# Side-chain preferences of a minibinder for an alcohol dehydrogenase-like domain

The target is an alcohol dehydrogenase-like N-terminal domain-containing protein from Actinomycetes.

Target sequence: MRAVQFATFGGPEVLAPVALPRPEPGPGQVRVLVAVAGVNAVDGKLRSGAMEQIMPLALPHVPGSEVAGVVTAVGDGAEAEVGDAVFGWADTGGYAEQALMSTWLAN

Starting minibinder sequence: MFLVNIYALSDGRFTVIVYELDPDNPIPPRITRIVTLRALRRAIEFLVEKSGFPLAEEIAERFIRKAKENGEYEFSAFAETSLEEVERVIEENN

Co-folded model of the target and the binder:
């Protein structure tokens, strides 16, 4: 799948496109086809390296903590169906074609 | 894929930067505009609509609220459109 990640700390210029394996949902997870993804203030601080002493970040990292998308796969015990439109929090980063989510608001 | 940066201005307007990201283009084309709330809302709704997600108005309101609360917000969209179309939507609603 196509994704955007940073492999070094810095400003927006460190974001680079990459190809990653399609993620597969574990128990309680869904995989979504990402429509939009949002970055909060914490995500910006992580990219800059400002939080490295408090919350060390494994690089490379795919940003985008908030995701809106359509469910394409459902893990065991997840209460959703393929085709559901959901908005929630990504486990794997939302600046990607697909993301895993454990928590979402169904419509 | 589009990357959008939003910065809230003290007069109630916004600075918006829209990048069209393409892995085959190391220098992504971009537009920068100072926009009204109406133009910003419509541009976000347009991008969400072109991404195939059904809740464009709700998503736009959420992103605008975050930009106002934090002074800035950033989002990405997998929208089936062009930078020229996004620019036209902004200009028609600004």
């Amino acid at each position: 799948m196509r994704a955007v990640q940073f492999a070094t700390f810095g400003g927006p210029e460190v974001l680079a496109p990459v190809a990653l394996p399609r993620p597969e949902p574990g128990p309680g997870q869904v995989r979504v086809l990402v429509a939009v993804a949002g970055v909060n203030a914490v995500d910006g601080k992580l990219r800059s390296g400002a939080m490295e002493q408090i919350m060390p970040l494994a690089l490379p990292h795919v940003p985008g903590s908030e995701v809106a998308g359509v469910v394409t796969a459902v893990g065991d015990g997840a209460e959703a169906e393929v085709g559901d439109a959901v908005f929630g929090w990504a486990d794997t980063g939302g600046y990607a074609e697909q993301a895993l989510m454990s928590t979402w608001l169904a419509n | 894929m589009f990357l959008v940066n939003i910065y809230a201005l003290s007069d109630g307007r916004f600075t918006v930067i829209v990048y069209e990201l393409d892995p085959d283009n190391p220098i992504p084309p971009r537009i920068t505009r100072i926009v009204t709330l109406r133009a910003l809302r419509r541009a976000i709704e347009f991008l969400v609509e072109k991404s195939g997600f059904p809740l464009a108005e709700e998503i736009a309101e959420r992103f605008i609220r975050k930009a106002k609360e934090n002074g800035e917000y950033e989002f990405s969209a997998f929208a089936e459109t062009s930078l020229e179309e996004v620019e036209r939507v902004i200009e028609e609603n600004n």

All structures and binding outcomes described here are computed predictions, and none has been checked by experiment.

## The binder's fourth strand and its surroundings

Following Phe53→Gln/Tyr73→Leu/Glu74→Ile/Phe75→Met, the binder is predicted to hold the target far less tightly than the starting design. Originally, Phe53 lies against target Ala35, Ala68, Gly69, Ala85 and Val86, and Tyr73 hydrogen-bonds to target Glu66. Binder Glu74 forms a salt bridge with target Arg47 and a hydrogen bond with target Tyr95, while Phe75 only grazes the surface. The substitutions remove those polar groups and put an amide at a nonpolar patch, but the mutant cannot be placed reliably on the target, so the cause remains unresolved.

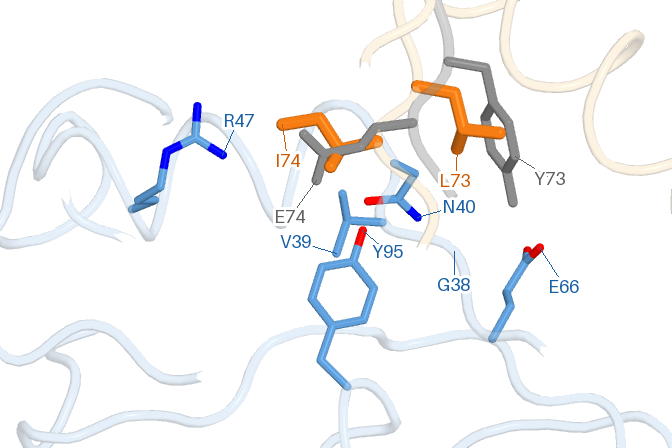
Glu74→Ile and Tyr73→Leu, with old side chains in gray, new ones in orange, and target Gly38, Val39, Arg47, Glu66 and Tyr95 in blue. The close-ups each come from a single predicted structure, whose polar contacts are dashed; a bond that most other predictions lack is treated as absent in the text.

With Ser76→Leu installed, the design is expected to be a far superior binder, and it becomes the current lead. Serine already makes a backbone hydrogen bond with target Ala37 and touches target Tyr95. Leucine keeps both interactions and also reaches target Val4. Elsewhere, binder Asn5 and Leu21 meet target Pro12 and Val4, respectively, while Phe53 leaves target Val86. The larger aliphatic side chain probably fills a hydrophobic space that serine leaves open.

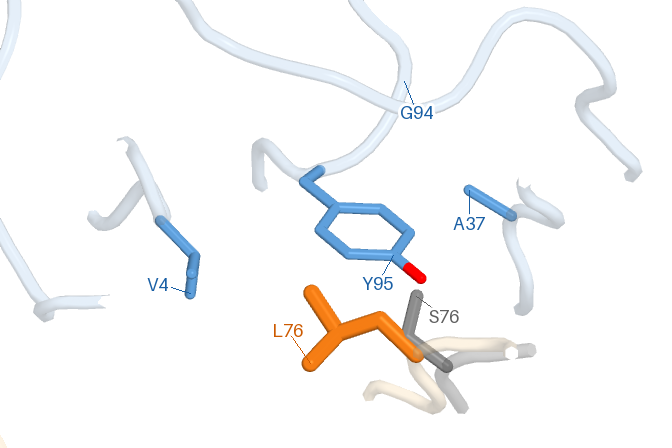
Ser76→Leu beside target Val4, Ala37, Gly94 and Tyr95.

With Glu58→Asp/Arg62→Leu/Tyr73→Ala/Leu76→Phe, the binder ranks far below the current lead in predicted binding. Ala73 loses the tyrosine's contact with target Gly38 and its hydrogen bond to target Glu66, and neighbouring Glu74 loses its backbone bond to target Val39. Asp58 gives up a marginal contact, whereas Leu62 and Phe76 keep their predecessors' partners. Weaker strand pairing may contribute, despite new contacts with target Val36 and Gly38, but this mutant isolates no single cause.

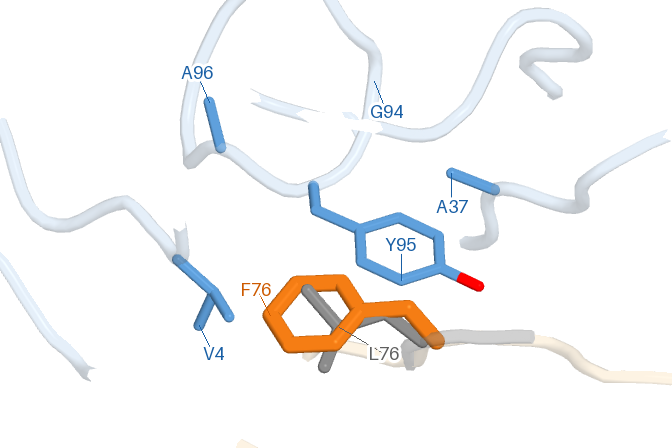
Leu76→Phe among target Val4, Ala37, Gly94, Tyr95 and Ala96.

According to the model, Met1→Gly/Arg62→Lys greatly lowers affinity. Met1 lies across target Arg2, Val4 and Pro17. Glycine holds none of these, and binder Leu76 also loses its contact with target Val4. Lys62 rests against target Phe87 as arginine does, so the missing methionine is the likelier, though unproven, explanation.

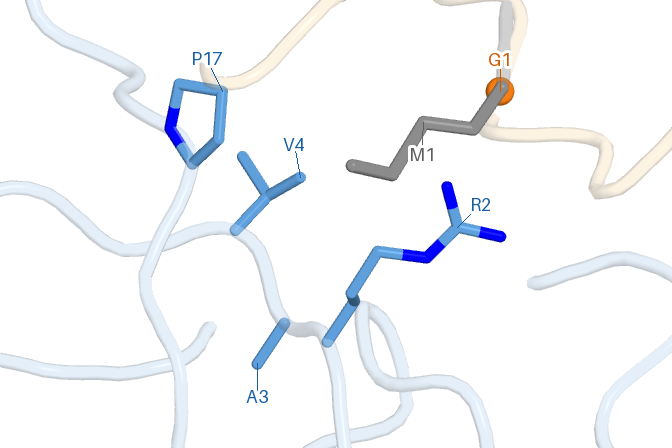
Met1→Gly near target Arg2, Ala3, Val4 and Pro17.

In the Phe53→Leu/Glu74→Arg mutant, computed affinity falls sharply relative to the current lead. Leu53 still meets target Ala35, Ala68 and Gly69 but no longer reaches Ala85. Arg74 retains only the backbone bond to target Val39, losing the salt bridge to target Arg47 and the interactions with target Tyr95. Binder Leu3, Asn5 and Leu21 also lose contacts. Both the smaller hydrophobic group and the positive charge near a target arginine plausibly contribute.

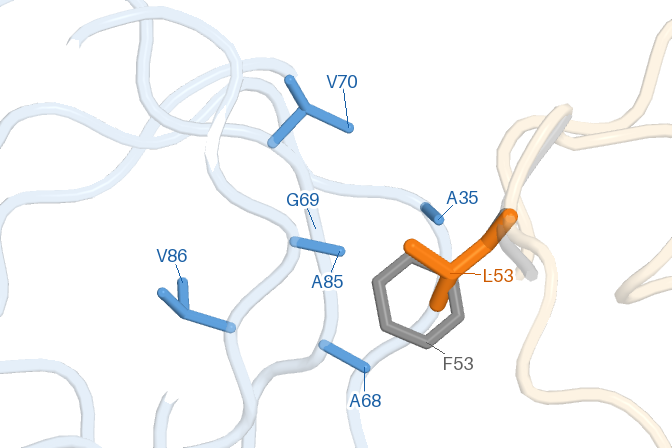
Phe53→Leu with target Ala35, Ala68, Gly69, Val70, Ala85 and Val86.

## The first helix, second strand and adjoining loops

Following Ala43→Val, the binder is predicted to bind about as tightly as the current lead. Neither residue at this position in the first helix makes a lasting contact with the target, and alanine is retained.

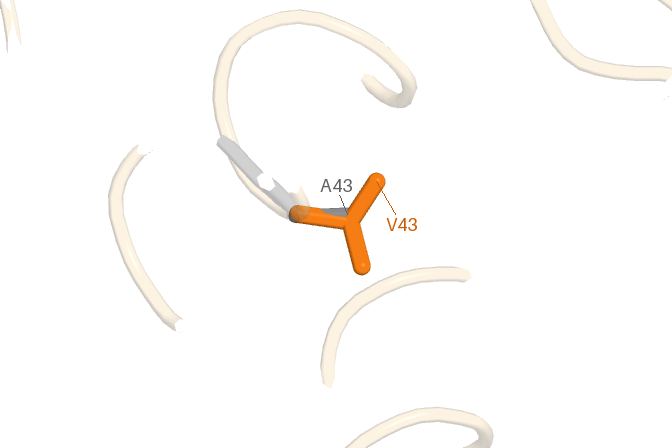
Ala43→Val, with no target residue near enough to be drawn.

With Pro23→Glu/Ser51→Thr installed, the design is modelled as a superior binder and becomes the current lead. Glu23 preserves the loop's contact with target Pro17 and adds a hydrogen bond to the backbone of target Ala19, which a proline side chain cannot make. Thr51 touches target Ala35 just as serine does. Binder Phe53 and Ile59 gain contacts with target Val70 and Val36, respectively, while Pro54 leaves target Ala85. The new hydrogen bond is an attractive explanation, although neither substitution is tested alone.

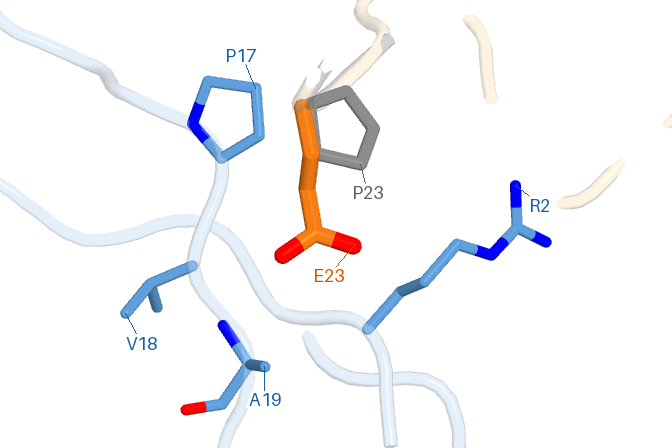
Pro23→Glu beside target Arg2, Pro17, Val18 and Ala19.

With Val16→Leu, the binder ranks alongside the current lead in predicted binding. This second-strand position stays out of steady contact with the target in either form, and the substitution is not adopted from this mutant.

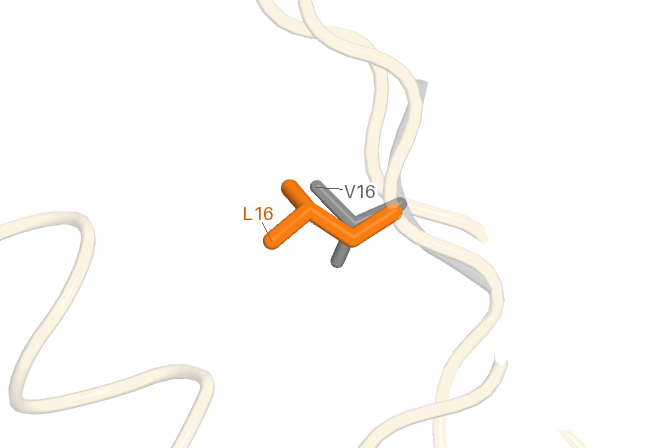
Val16→Leu, with no target residue within drawing distance.

In the model, Val48→Asp lowers affinity for the target. Both side chains, in the first helix, only brush target Val36. However, binder Glu23 and Phe53 lose their contacts with target Pro17 and Val70, respectively, even as Pro54 regains target Ala85. A carboxylate may be costly in these nonpolar surroundings, though the direct contacts explain little.

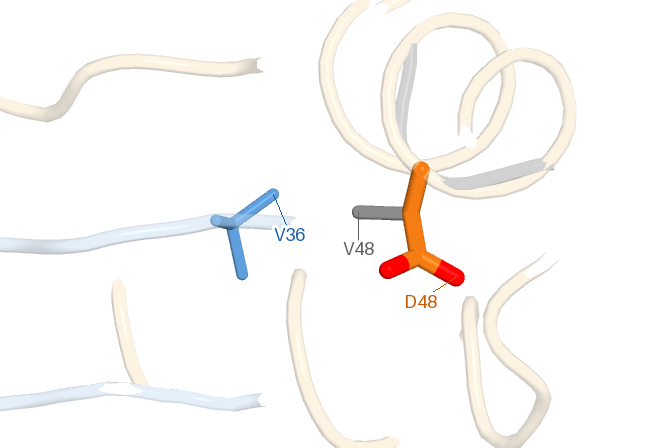
Val48→Asp next to target Val36.

For Val16→Leu/Val18→Ile/Tyr19→Lys/Leu55→Gly, computed affinity increases, and all four substitutions pass into the current lead. Leu16 and Ile18 stay off the interface, and Lys19 just skims target Pro12 and Glu13. Gly55 gives up leucine's contact with target Phe87 and most of that with target Asn107. In exchange, binder Phe53 reaches target Asn107, Pro54 meets target Ala85, and Glu23 meets target Val18. Glycine may let its loop settle closer, but the strand substitutions could also matter.

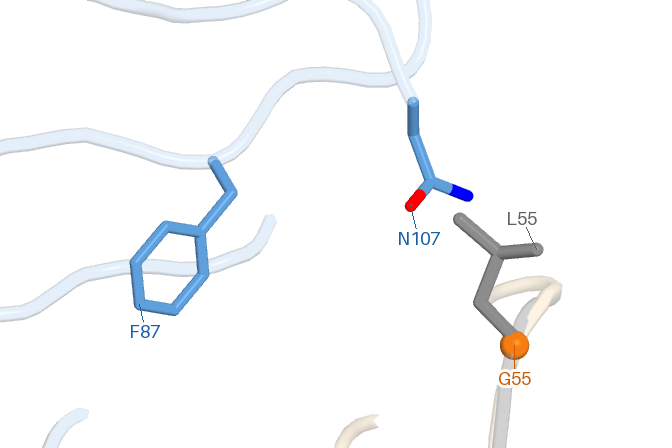
Leu55→Gly near target Phe87 and Asn107.

## Side chains facing target Val4, Pro17 and Tyr95

Following Glu23→Met/Glu58→Tyr/Lys66→Arg/Glu74→Leu, the binder is expected to bind less tightly than the current lead. Met23 still lies along target Pro17, Val18 and Ala19 but lacks the hydrogen bond. Leu74 bonds to target Val39 and Tyr95 through its backbone and cannot pair with target Arg47. Binder Arg66 preserves the salt bridge to target Glu66, and Tyr58 finds no stable partner. Losing the carboxylates at positions 23 and 74 is the most plausible cost.

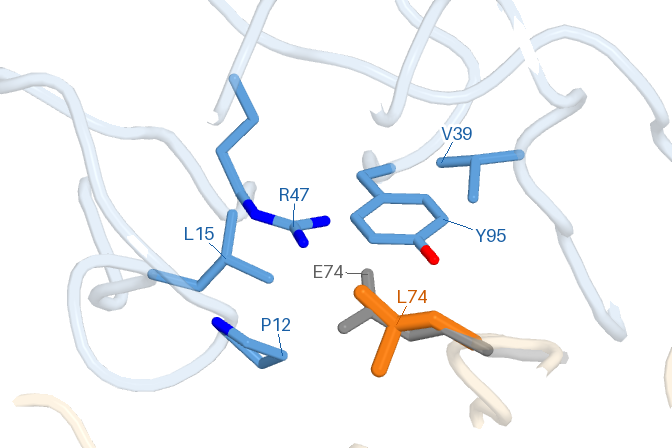
Glu74→Leu with target Pro12, Leu15, Val39, Arg47 and Tyr95.

With Leu76→Phe installed alone, the design is predicted to be a far inferior binder. Like leucine, phenylalanine touches target Val4 and Tyr95 and keeps the backbone bond to target Ala37. Yet binder Glu23 loses its contact with target Val18 and its hydrogen bond to target Ala19. The ring may be too bulky for the site and shift the binder, which could also partly explain the earlier mutant containing Phe76.

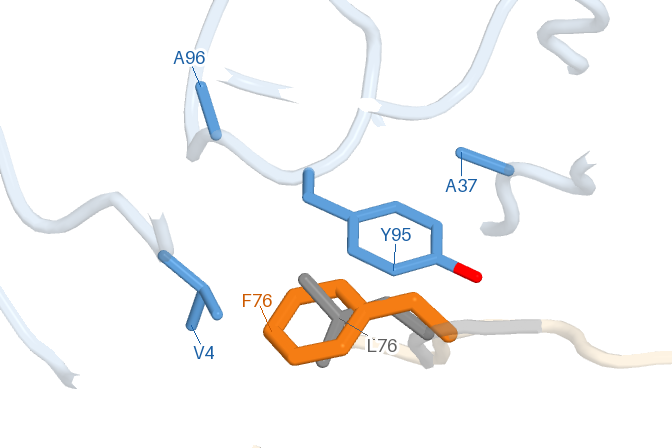
Leu76→Phe beside target Val4, Ala37, Tyr95 and Ala96.

With Met1→Val/Thr51→Met, modelled binding ranks far below that of the current lead. Val1 makes only glancing contact with target Arg2 and Val4 and misses Pro17, whereas Met51 maintains the contact with target Ala35. Together with the glycine mutant, this suggests that position 1 needs methionine's reach, although crowding at position 51 cannot be excluded.

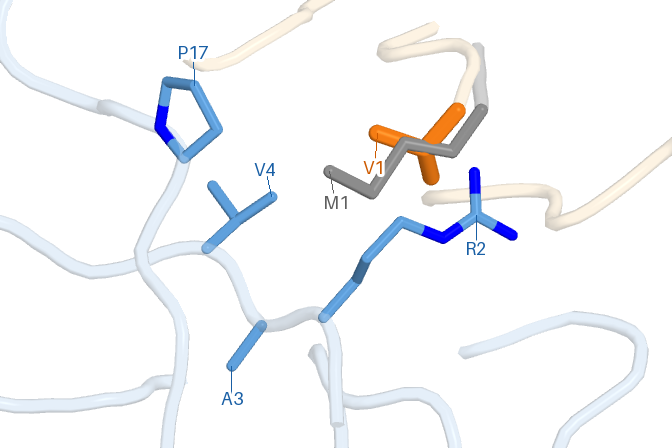
Met1→Val near target Arg2, Ala3, Val4 and Pro17.

According to the model, Glu23→Pro/Leu76→Ala greatly reduces affinity. Pro23 retains only target Pro17, losing Val18 and Ala19. Ala76 keeps target Ala37 and Tyr95 but, like the original serine, falls short of Val4. Binder Met1 also withdraws from target Arg2 and Pro17, and Phe78 from target Arg2. The mutant thus appears to undo interactions that accompany earlier gains.

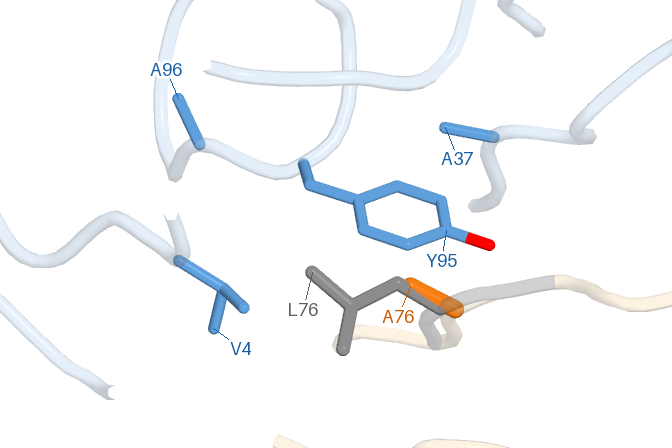
Leu76→Ala among target Val4, Ala37, Tyr95 and Ala96.

## The loops around target Ala35

In the Phe78→Arg mutant, computed affinity decreases relative to the current lead. Phe78 nestles among target Arg2, Val34, Ala96 and Glu97. Arginine keeps the backbone bond to target Ala35 and gains a salt bridge to target Glu97 and a hydrogen bond to the backbone of target Val34. However, it sheds most of the ring's packing and brings a positive charge near target Arg2, while binder Met1, Glu23 and Phe63 lose contacts. The new polar bonds apparently fail to repay these costs.

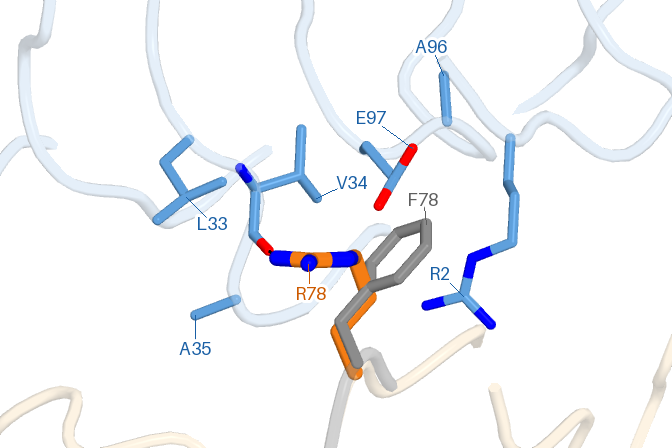
Phe78→Arg with target Arg2, Val34, Ala35, Ala96 and Glu97.

Following Glu80→Asn, the binder is predicted to bind about as tightly as the current lead, which stays unchanged. This loop position has no persistent target partner before or after, so its charge seems unimportant to the interface.

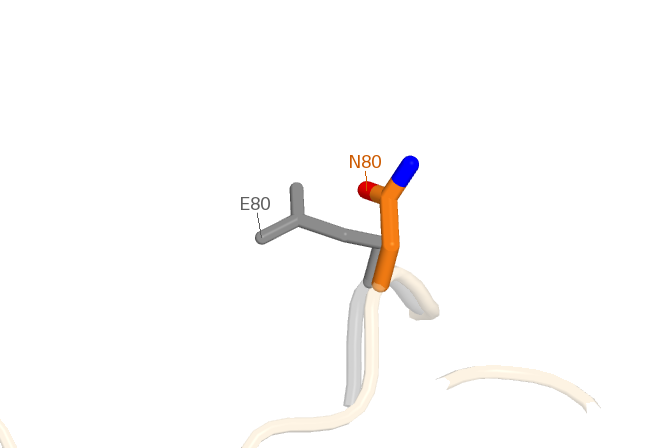
Glu80→Asn, with no target residue close enough to appear.

With Met1→Phe/Glu23→Tyr/Phe53→Val/Phe63→Tyr installed, the design is expected to be a far inferior binder. Phe1 misses target Pro17, and Tyr23 gains target Arg2 but forfeits the hydrogen bond to target Ala19. Val53 retains only target Ala35 and Gly69, Tyr63 loosens its hold on target Val36, and binder Leu21 leaves target Val4. With losses so widespread, no single substitution can be blamed.

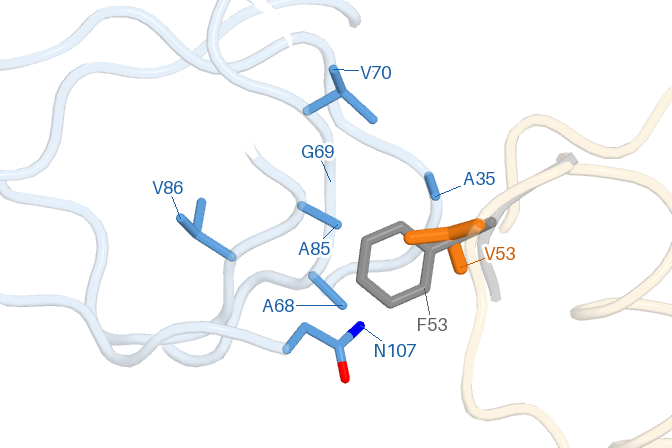
Phe53→Val beside target Ala35, Ala68, Gly69, Ala85 and Asn107.

## The interface as a whole

The best design carries Val16→Leu/Val18→Ile/Tyr19→Lys/Pro23→Glu/Ser51→Thr/Leu55→Gly/Ser76→Leu. It is predicted to bind far better than the starting design, and its interface is modelled with confidence.

Final sequence: MFLVNIYALSDGRFTLIIKELDEDNPIPPRITRIVTLRALRRAIEFLVEKTGFPGAEEIAERFIRKAKENGEYEFLAFAETSLEEVERVIEENN

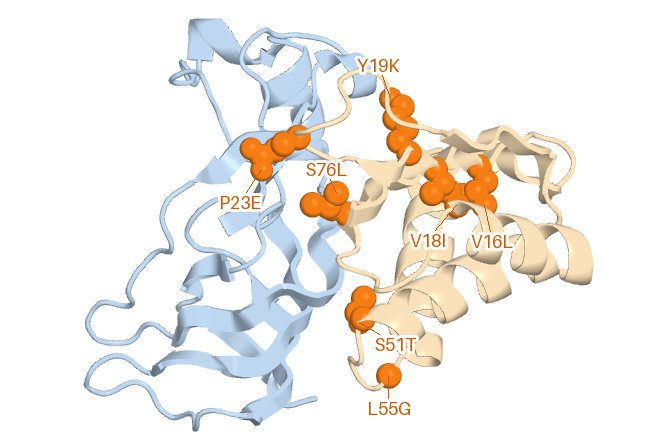
The final complex, with the target in pale blue, the binder in pale orange and side chains that differ from the start as orange spheres.

The predictions favor a binder whose backbone at positions 74, 76 and 78 pairs with target Val39, Ala37 and Ala35. The clearest side-chain preference is for leucine at position 76, against target Val4 and Tyr95, where serine and alanine appear too short and phenylalanine too bulky. At position 78, phenylalanine is preferred to arginine.

Evidence from combined substitutions is less certain, but it favors a long, flexible methionine at position 1 and phenylalanine at position 53, with glycine at least tolerated at position 55. Among polar groups, it supports Glu74 opposite target Arg47, Glu23 at the backbone of target Ala19, and Tyr73 beside target Glu66, which also pairs with binder Arg62 and Lys66.

Single substitutions away from the interface, at binder positions 16, 43 and 80, make little predicted difference. The predictions argue against shortening the side chains at positions 1, 53 and 76, placing an aromatic ring at 76, introducing a positive charge at 74 or 78, and putting an aspartate at 48.